# Tuning a minibinder against UPF0235 protein ThidrDRAFT_2115

The target, UPF0235 protein ThidrDRAFT_2115 from Gammaproteobacteria: MGWYRWNGADLELSLRVQPRAPKDTFDGPDPGGEHYRVRIKAPPVDGKGNDALRRFVAKSFGVAPSRIEIIGGEHARYKRLRIQEPKSFPIPIDPA

The starting 63-residue minibinder: SPPRFADMTPAQKRRFRRGLPDQRRNSEQFVREFREGKLPGQTERTVEAFRRMMERLEEALRS

Predicted structure:
């Protein structure tokens, strides 16, 4: 599946983010499997969506928000995130 | 290179097992939505690959 890869102990995710959702959810891969869909309860306003996404991913993967970095697509619907040493896996991640 | 499941410590395996109920629920919802026609553009190939990944993960955690 193309929507995640390991980089040492860090997990990189390729996400397709949909703002203005009724709640935060992980919704499964896009067609082709290159992005994992995420709905975020936040307005599509600069910074607010990214803050909500970071908090949701951090909580879901069991780490502090400071361990989540948006490494691509900061202002785009298609984003790449780095999660430092995730401790929980709310979606299927093959560890190797 | 990425860690392999077979090389995980017991603590690492417990962390993966802890998330398994949520993974199962989310995966079942995804497959159900596809079968109900609620995911236009989604392909059977991608859904089947995802389903197989879940099966491998569950098998690896069963021990």
């Amino acid at each position: 599946m193309g929507w995640y890869r390991w980089n040492g102990a860090d997990l990189e995710l390729s996400l397709r983010v949909q703002p203005r959702a009724p709640k935060d959810t992980f919704d499964g891969p896009d067609p082709g499997g290159e992005h994992y869909r995420v709905r975020i309860k936040a307005p599509p306003v600069d910074g607010k969506g990214n803050d909500a996404l970071r908090r949701f991913v951090a909580k879901s993967f069991g780490v502090a928000p400071s361990r989540i970095e948006i490494i691509g697509g900061e202002h785009a619907r298609y984003k790449r995130l780095r999660i430092q040493e995730p401790k929980s896996f709310p979606i299927p991640i093959d560890p190797a | 290179s990425p860690p392999r499941f077979a090389d995980m410590t017991p603590a690492q395996k417990r962390r993966f097992r802890r998330g398994l109920p949520d993974q199962r629920r989310n995966s079942e919802q995804f497959v159900r939505e596809f079968r109900e026609g609620k995911l236009p553009g989604q392909t059977e190939r991608t859904v089947e690959a995802f389903r197989r990944m879940m099966e491998r993960l569950e098998e690896a955690l069963r021990s």

The site centres on two proline-rich target loops, one around Pro29 and another including Lys87 through Pro95. The binder meets their nonpolar side chains and exposed backbone with two helices and nearby loops.

All structures and binding outcomes here are computed predictions, not assay measurements. Each variant makes one binder change to the parent, the best design so far.

## 1. M53F

Does M53F strengthen, weaken or preserve binding?

Prediction: It weakens binding greatly. In helix 2, Met53 rests against target Trp3 and Pro92. Phenylalanine yields no reliable pose, leaving the cause unclear.

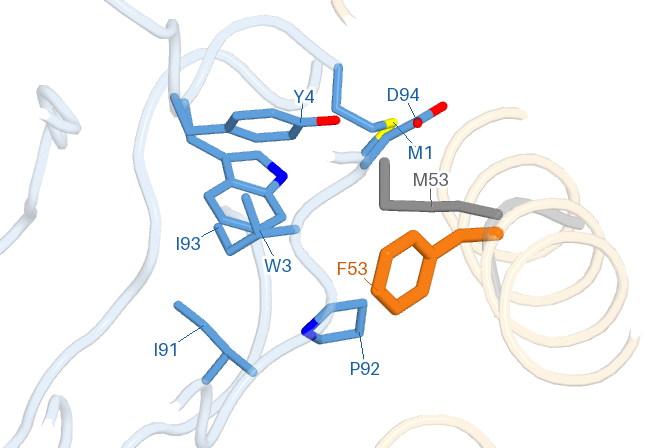
M53F overlaid on the parent's pose, with the old side chain gray, the new one orange, and target residues including Trp3 and Pro92 blue. Throughout, dashed lines are the polar contacts of just the one model drawn; the description keeps to bonds found in a majority of the models.

## 2. F16L

Suppose F16L is present. Is this a poorer binder?

Prediction: Yes, much poorer. Phe16, in helix 1, lies against target Phe89, Ile93 and Pro95. With leucine the binder cannot be placed confidently, suggesting that this patch needs a broad ring.

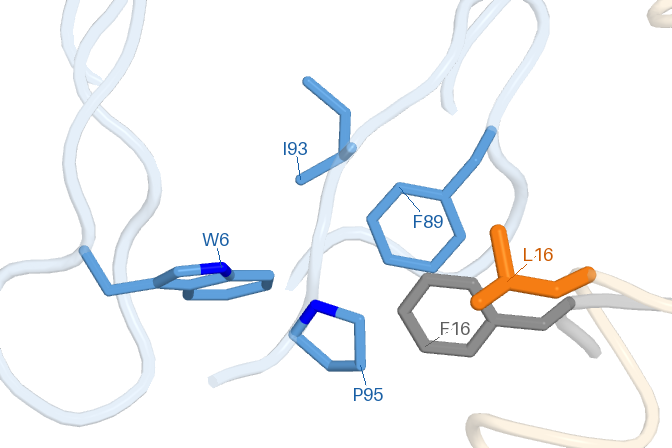
F16L overlaid on the parent's pose, near target Phe89, Ile93 and Pro95.

## 3. F16M

How does F16M compare with the parent?

Prediction: It probably falls far short. Methionine is greasy and flexible, yet the pose is again uncertain. Hydrophobicity alone apparently cannot replace the ring against target Phe89 and Pro95.

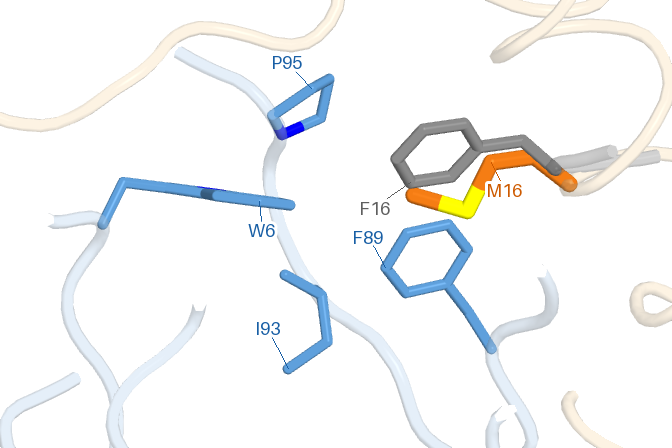
F16M overlaid on the parent's pose, beside target Phe89 and Pro95.

## 4. F16Y

Does the F16Y variant bind better or worse than the parent?

Prediction: Better, and it becomes the parent. Tyrosine keeps the ring against target Phe89 and Pro95, while packing on target Ile93 gives way to a hydrogen bond with its backbone. Binder Met53 also gains contact with that isoleucine. The added hydroxyl plausibly anchors the ring.

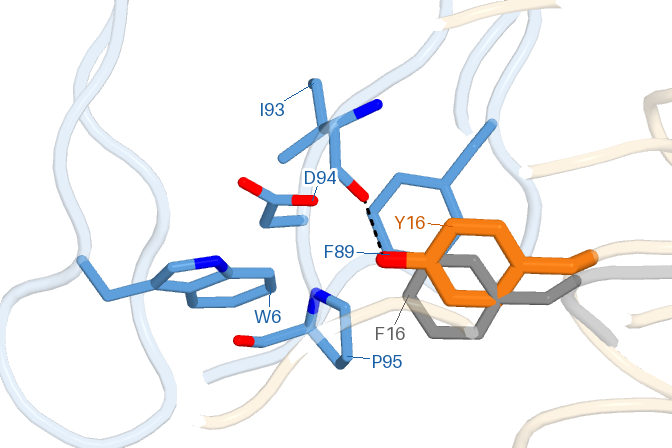
F16Y with target Phe89, Ile93 and Pro95.

## 5. M53Y

Would ordering M53Y give a better binder?

Prediction: Yes, a far better one, and the change is kept. In this parent, Met53 touches target Tyr4, Pro92 and Ile93. Tyrosine trades the first for target Met1 and hydrogen-bonds to the Ile93 backbone. Since phenylalanine fares badly here, albeit in an earlier parent, the hydroxyl looks important. Elsewhere, binder Gln29 gains a hydrogen bond to target Asp27, while binder Phe5 and Gln23 lose some packing.

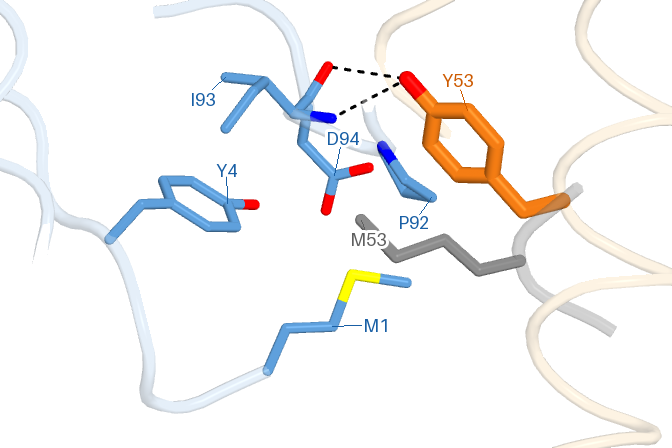
M53Y with target Met1, Tyr4, Pro92 and Ile93.

## 6. Q42M

Does Q42M improve binding?

Prediction: No, it is roughly neutral, so the parent stays. Gln42, in a binder loop, hydrogen-bonds to the backbone of target Pro29. Methionine instead leans on target Pro29 and Pro31, apparently an even exchange.

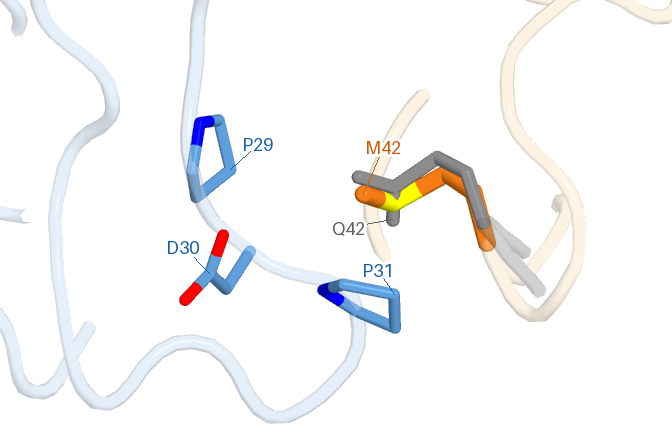
Q42M beside target Pro29 and Pro31.

## 7. N26R

Is binding likely to be stronger, weaker or unchanged with N26R?

Prediction: Much weaker. Asn26, in helix 1, hydrogen-bonds to the backbone of target Pro90, whereas the longer arginine lies against target Phe26. Binder Asp22 and Gln29 also lose contacts, though binder Thr46 gains one. A short amide seems better matched to that backbone.

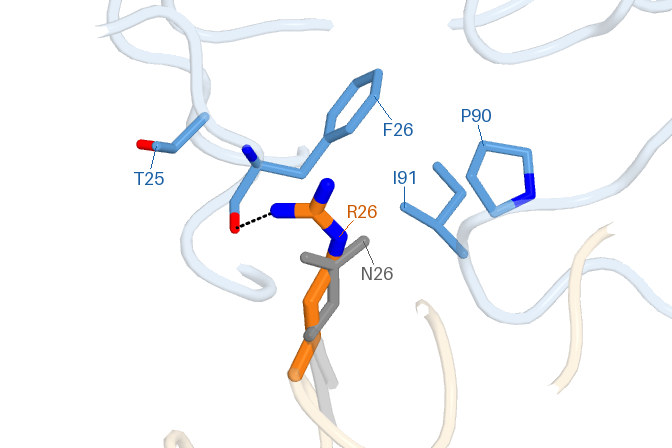
N26R with target Phe26 and Pro90.

## 8. R18W

Would R18W make this a poorer binder?

Prediction: Yes, a poorer one. From helix 1, Arg18 hydrogen-bonds to the target backbone at Lys87 and contacts neighbouring Ser88. Tryptophan only grazes that serine, so its bulk seems to offer little in return for the lost bond.

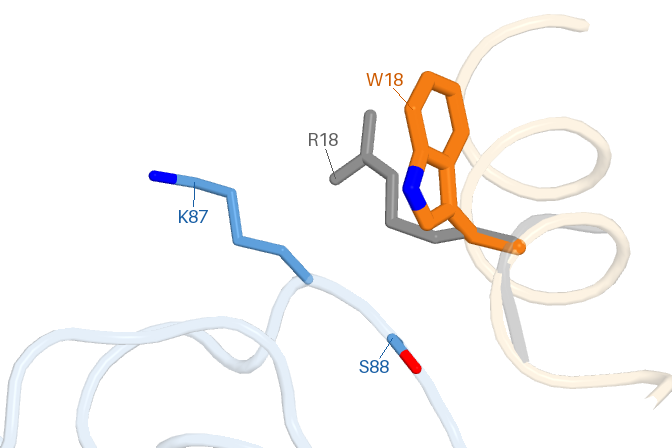
R18W beside target Lys87 and Ser88.

## 9. D22G

How does D22G measure up against the parent?

Prediction: It probably does much worse. Asp22, in helix 1, touches target Pro90, while glycine makes no lasting contact. Nearby packing rearranges, and binder Gln23 loses its hydrogen bond to the backbone of target Phe89. Glycine's flexibility may also loosen the helix.

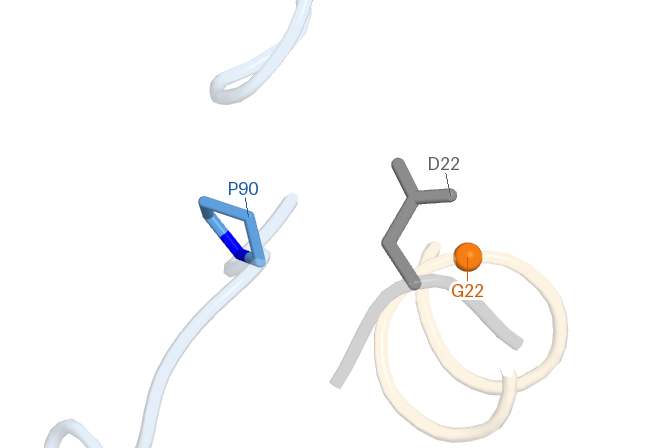
D22G beside target Pro90.

## 10. Y16L

Does binding rise or fall with Y16L?

Prediction: It falls sharply. Leucine has neither the ring that meets target Phe89 and Pro95 nor the hydroxyl that reaches the backbone of target Ile93. As with F16L, no trustworthy pose emerges.

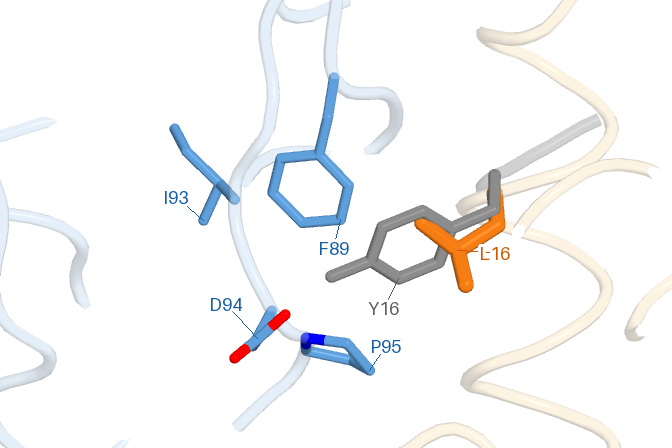
Y16L with target Phe89, Ile93 and Pro95.

## 11. F30I

Would F30I be an upgrade on the parent?

Prediction: No, it is far worse. Phe30, in helix 1, covers target Gly28 and Pro29; isoleucine meets target Asp27 instead. Binder Glu33 gains a salt bridge to target Arg39 but sits near the like-charged Asp27, and binder Asp22, Gln29 and Tyr53 lose contacts. A flat ring probably fits over glycine better than a branched chain does.

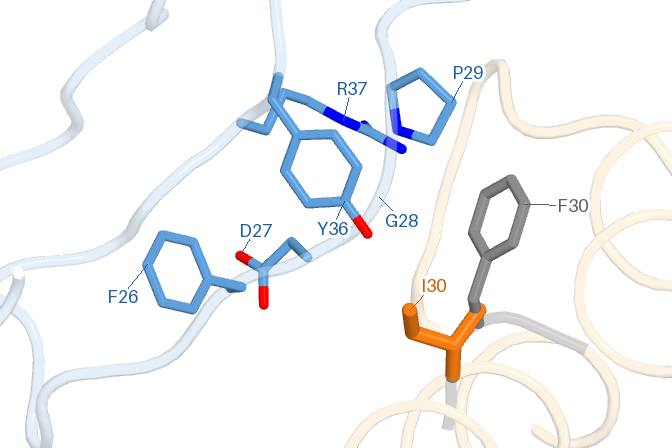
F30I with target Asp27, Gly28 and Pro29.

## 12. G19F

Does G19F help binding?

Prediction: No, it hurts badly. Gly19, in helix 1, hydrogen-bonds through its backbone to target Ser88. Phenylalanine leaves the binder without a convincing placement, perhaps because such a close approach allows no room for a ring.

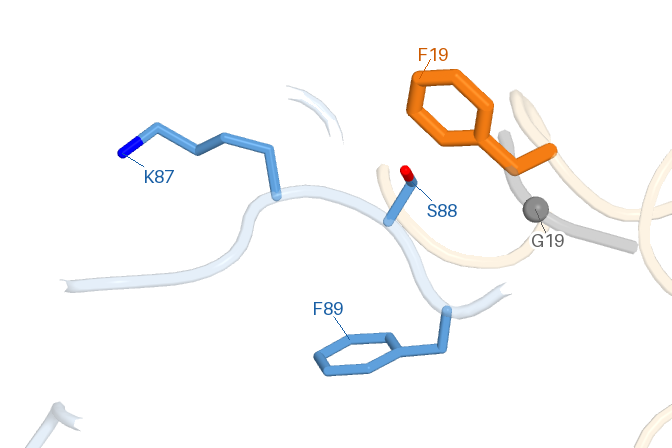
G19F with target Lys87, Ser88 and Phe89.

## 13. R18N

Should we expect R18N to strengthen, weaken or preserve binding?

Prediction: It preserves binding, and the parent stays. Like arginine, asparagine bonds to the target backbone at Lys87 and touches Ser88. Taken with R18W, this suggests that those contacts matter more than positive charge.

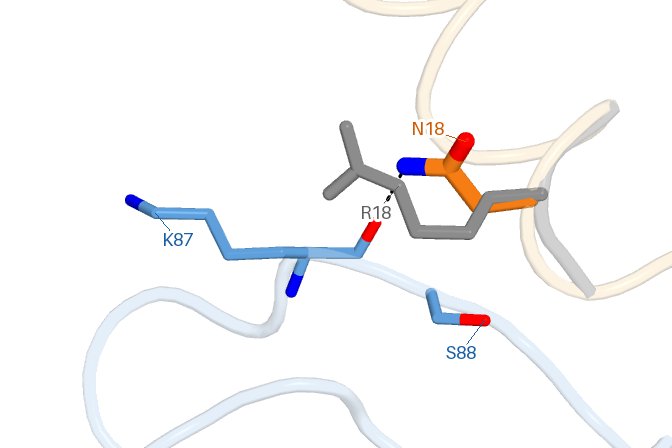
R18N beside target Lys87 and Ser88.

## 14. Y53L

Suppose the binder carries Y53L. Does it bind less well?

Prediction: Yes, far less well. Leucine still reaches target Pro92 but gives up target Met1 and Ile93, including the backbone hydrogen bond. New packing by binder Phe5, Tyr16 and Gln23 apparently cannot compensate.

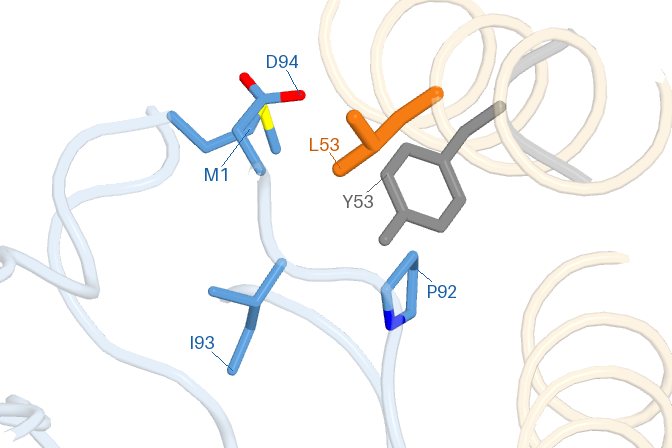
Y53L with target Met1, Pro92 and Ile93.

## 15. E33Q

How does E33Q fare relative to the parent?

Prediction: It probably trails by a wide margin. Glu33, in helix 1, only brushes target Asp27, Arg37 and Arg39, yet glutamine gives no dependable pose. Attraction to the arginines may matter, but such light contacts do not explain the large drop.

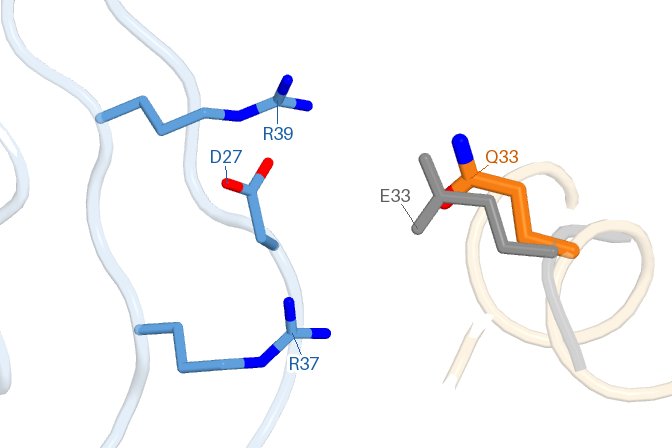
E33Q overlaid on the parent's pose, near target Asp27, Arg37 and Arg39.

## 16. S27A

Is the S27A variant a better or worse binder?

Prediction: Neither, it is about the same and is not kept. Serine and alanine both lack steady target contact at this helix 1 position. A salt bridge appears between binder Glu33 and target Arg39, without evident benefit.

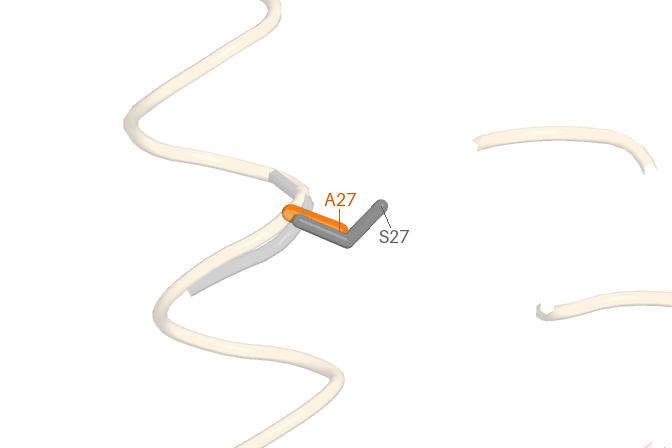
S27A, with no target residue close enough to draw.

## 17. D22M

Would choosing D22M give a better binder?

Prediction: Yes, and it becomes the parent. Aspartate touches only target Pro90, while methionine also reaches target Phe26, Phe56 and Ser60. A long, uncharged side chain probably suits this largely nonpolar patch. Binder Arg4 also gains a salt bridge to target Asp94.

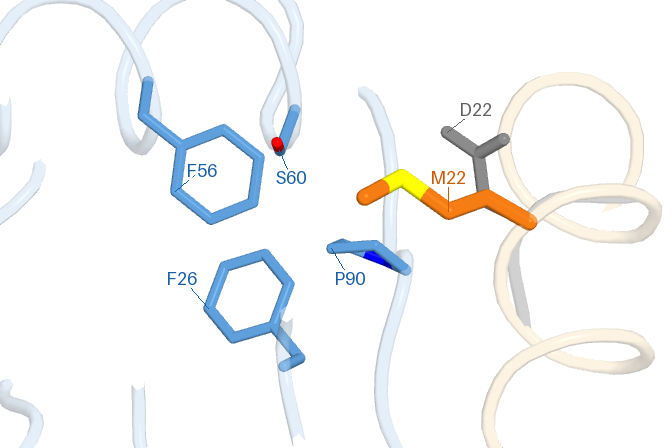
D22M with target Phe26, Phe56, Ser60 and Pro90.

## 18. P3G

Does P3G enhance binding?

Prediction: No, it makes little difference, and the parent stays. Neither residue holds a target contact from this loop position. Binder Arg4 and Gln29 lose their polar links while binder Phe50 gains contact with target Trp3, hinting that those links are dispensable.

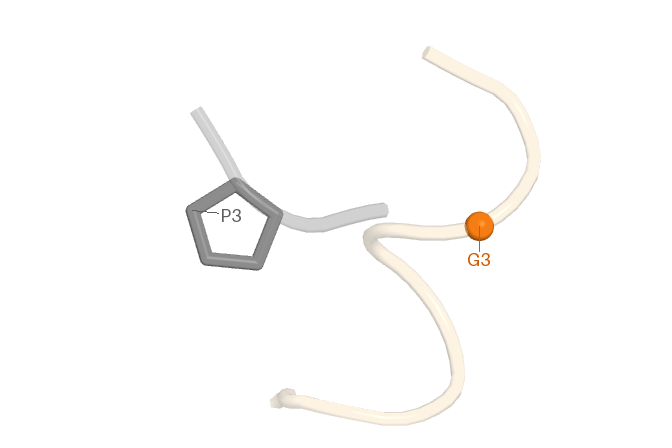
P3G with the parent overlaid on the new pose and no target residue near enough to draw.

## What the target wants

The best design carries F16Y, M53Y and D22M, and is predicted to bind far better than the start, with a confidently modelled interface.

Its sequence: SPPRFADMTPAQKRRYRRGLPMQRRNSEQFVREFREGKLPGQTERTVEAFRRYMERLEEALRS

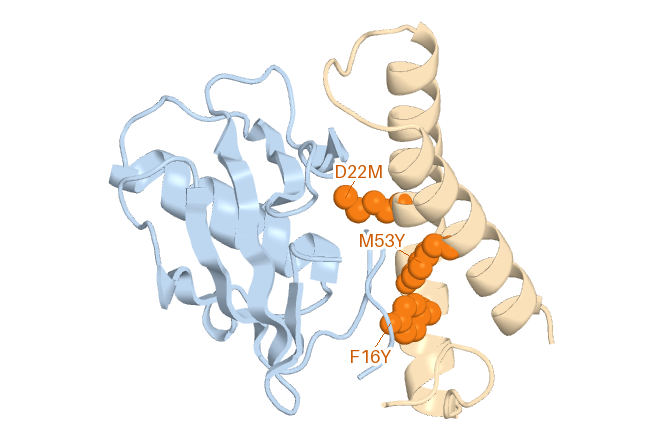
The final complex, with the target pale blue, the binder pale orange and the changed side chains as orange spheres.

The predictions favor tyrosines at binder positions 16 and 53, each combining packing on the proline-rich loop with a hydrogen bond to the backbone of target Ile93. They also favor methionine at 22, reaching the target's phenylalanines, and a flat ring at 30 over target Gly28 and Pro29.

Around these, they favor keeping binder Gly19, Asn26 and Glu33, with arginine or asparagine at 18 to bond to the target backbone. Binder positions 3, 27 and 42 tolerate the changes tried.

By these predictions, a designer should avoid losing the ring at 16 or 30, putting phenylalanine or leucine at 53, adding large aromatics at 18 or 19, placing glycine at 22 or arginine at 26, and neutralizing Glu33.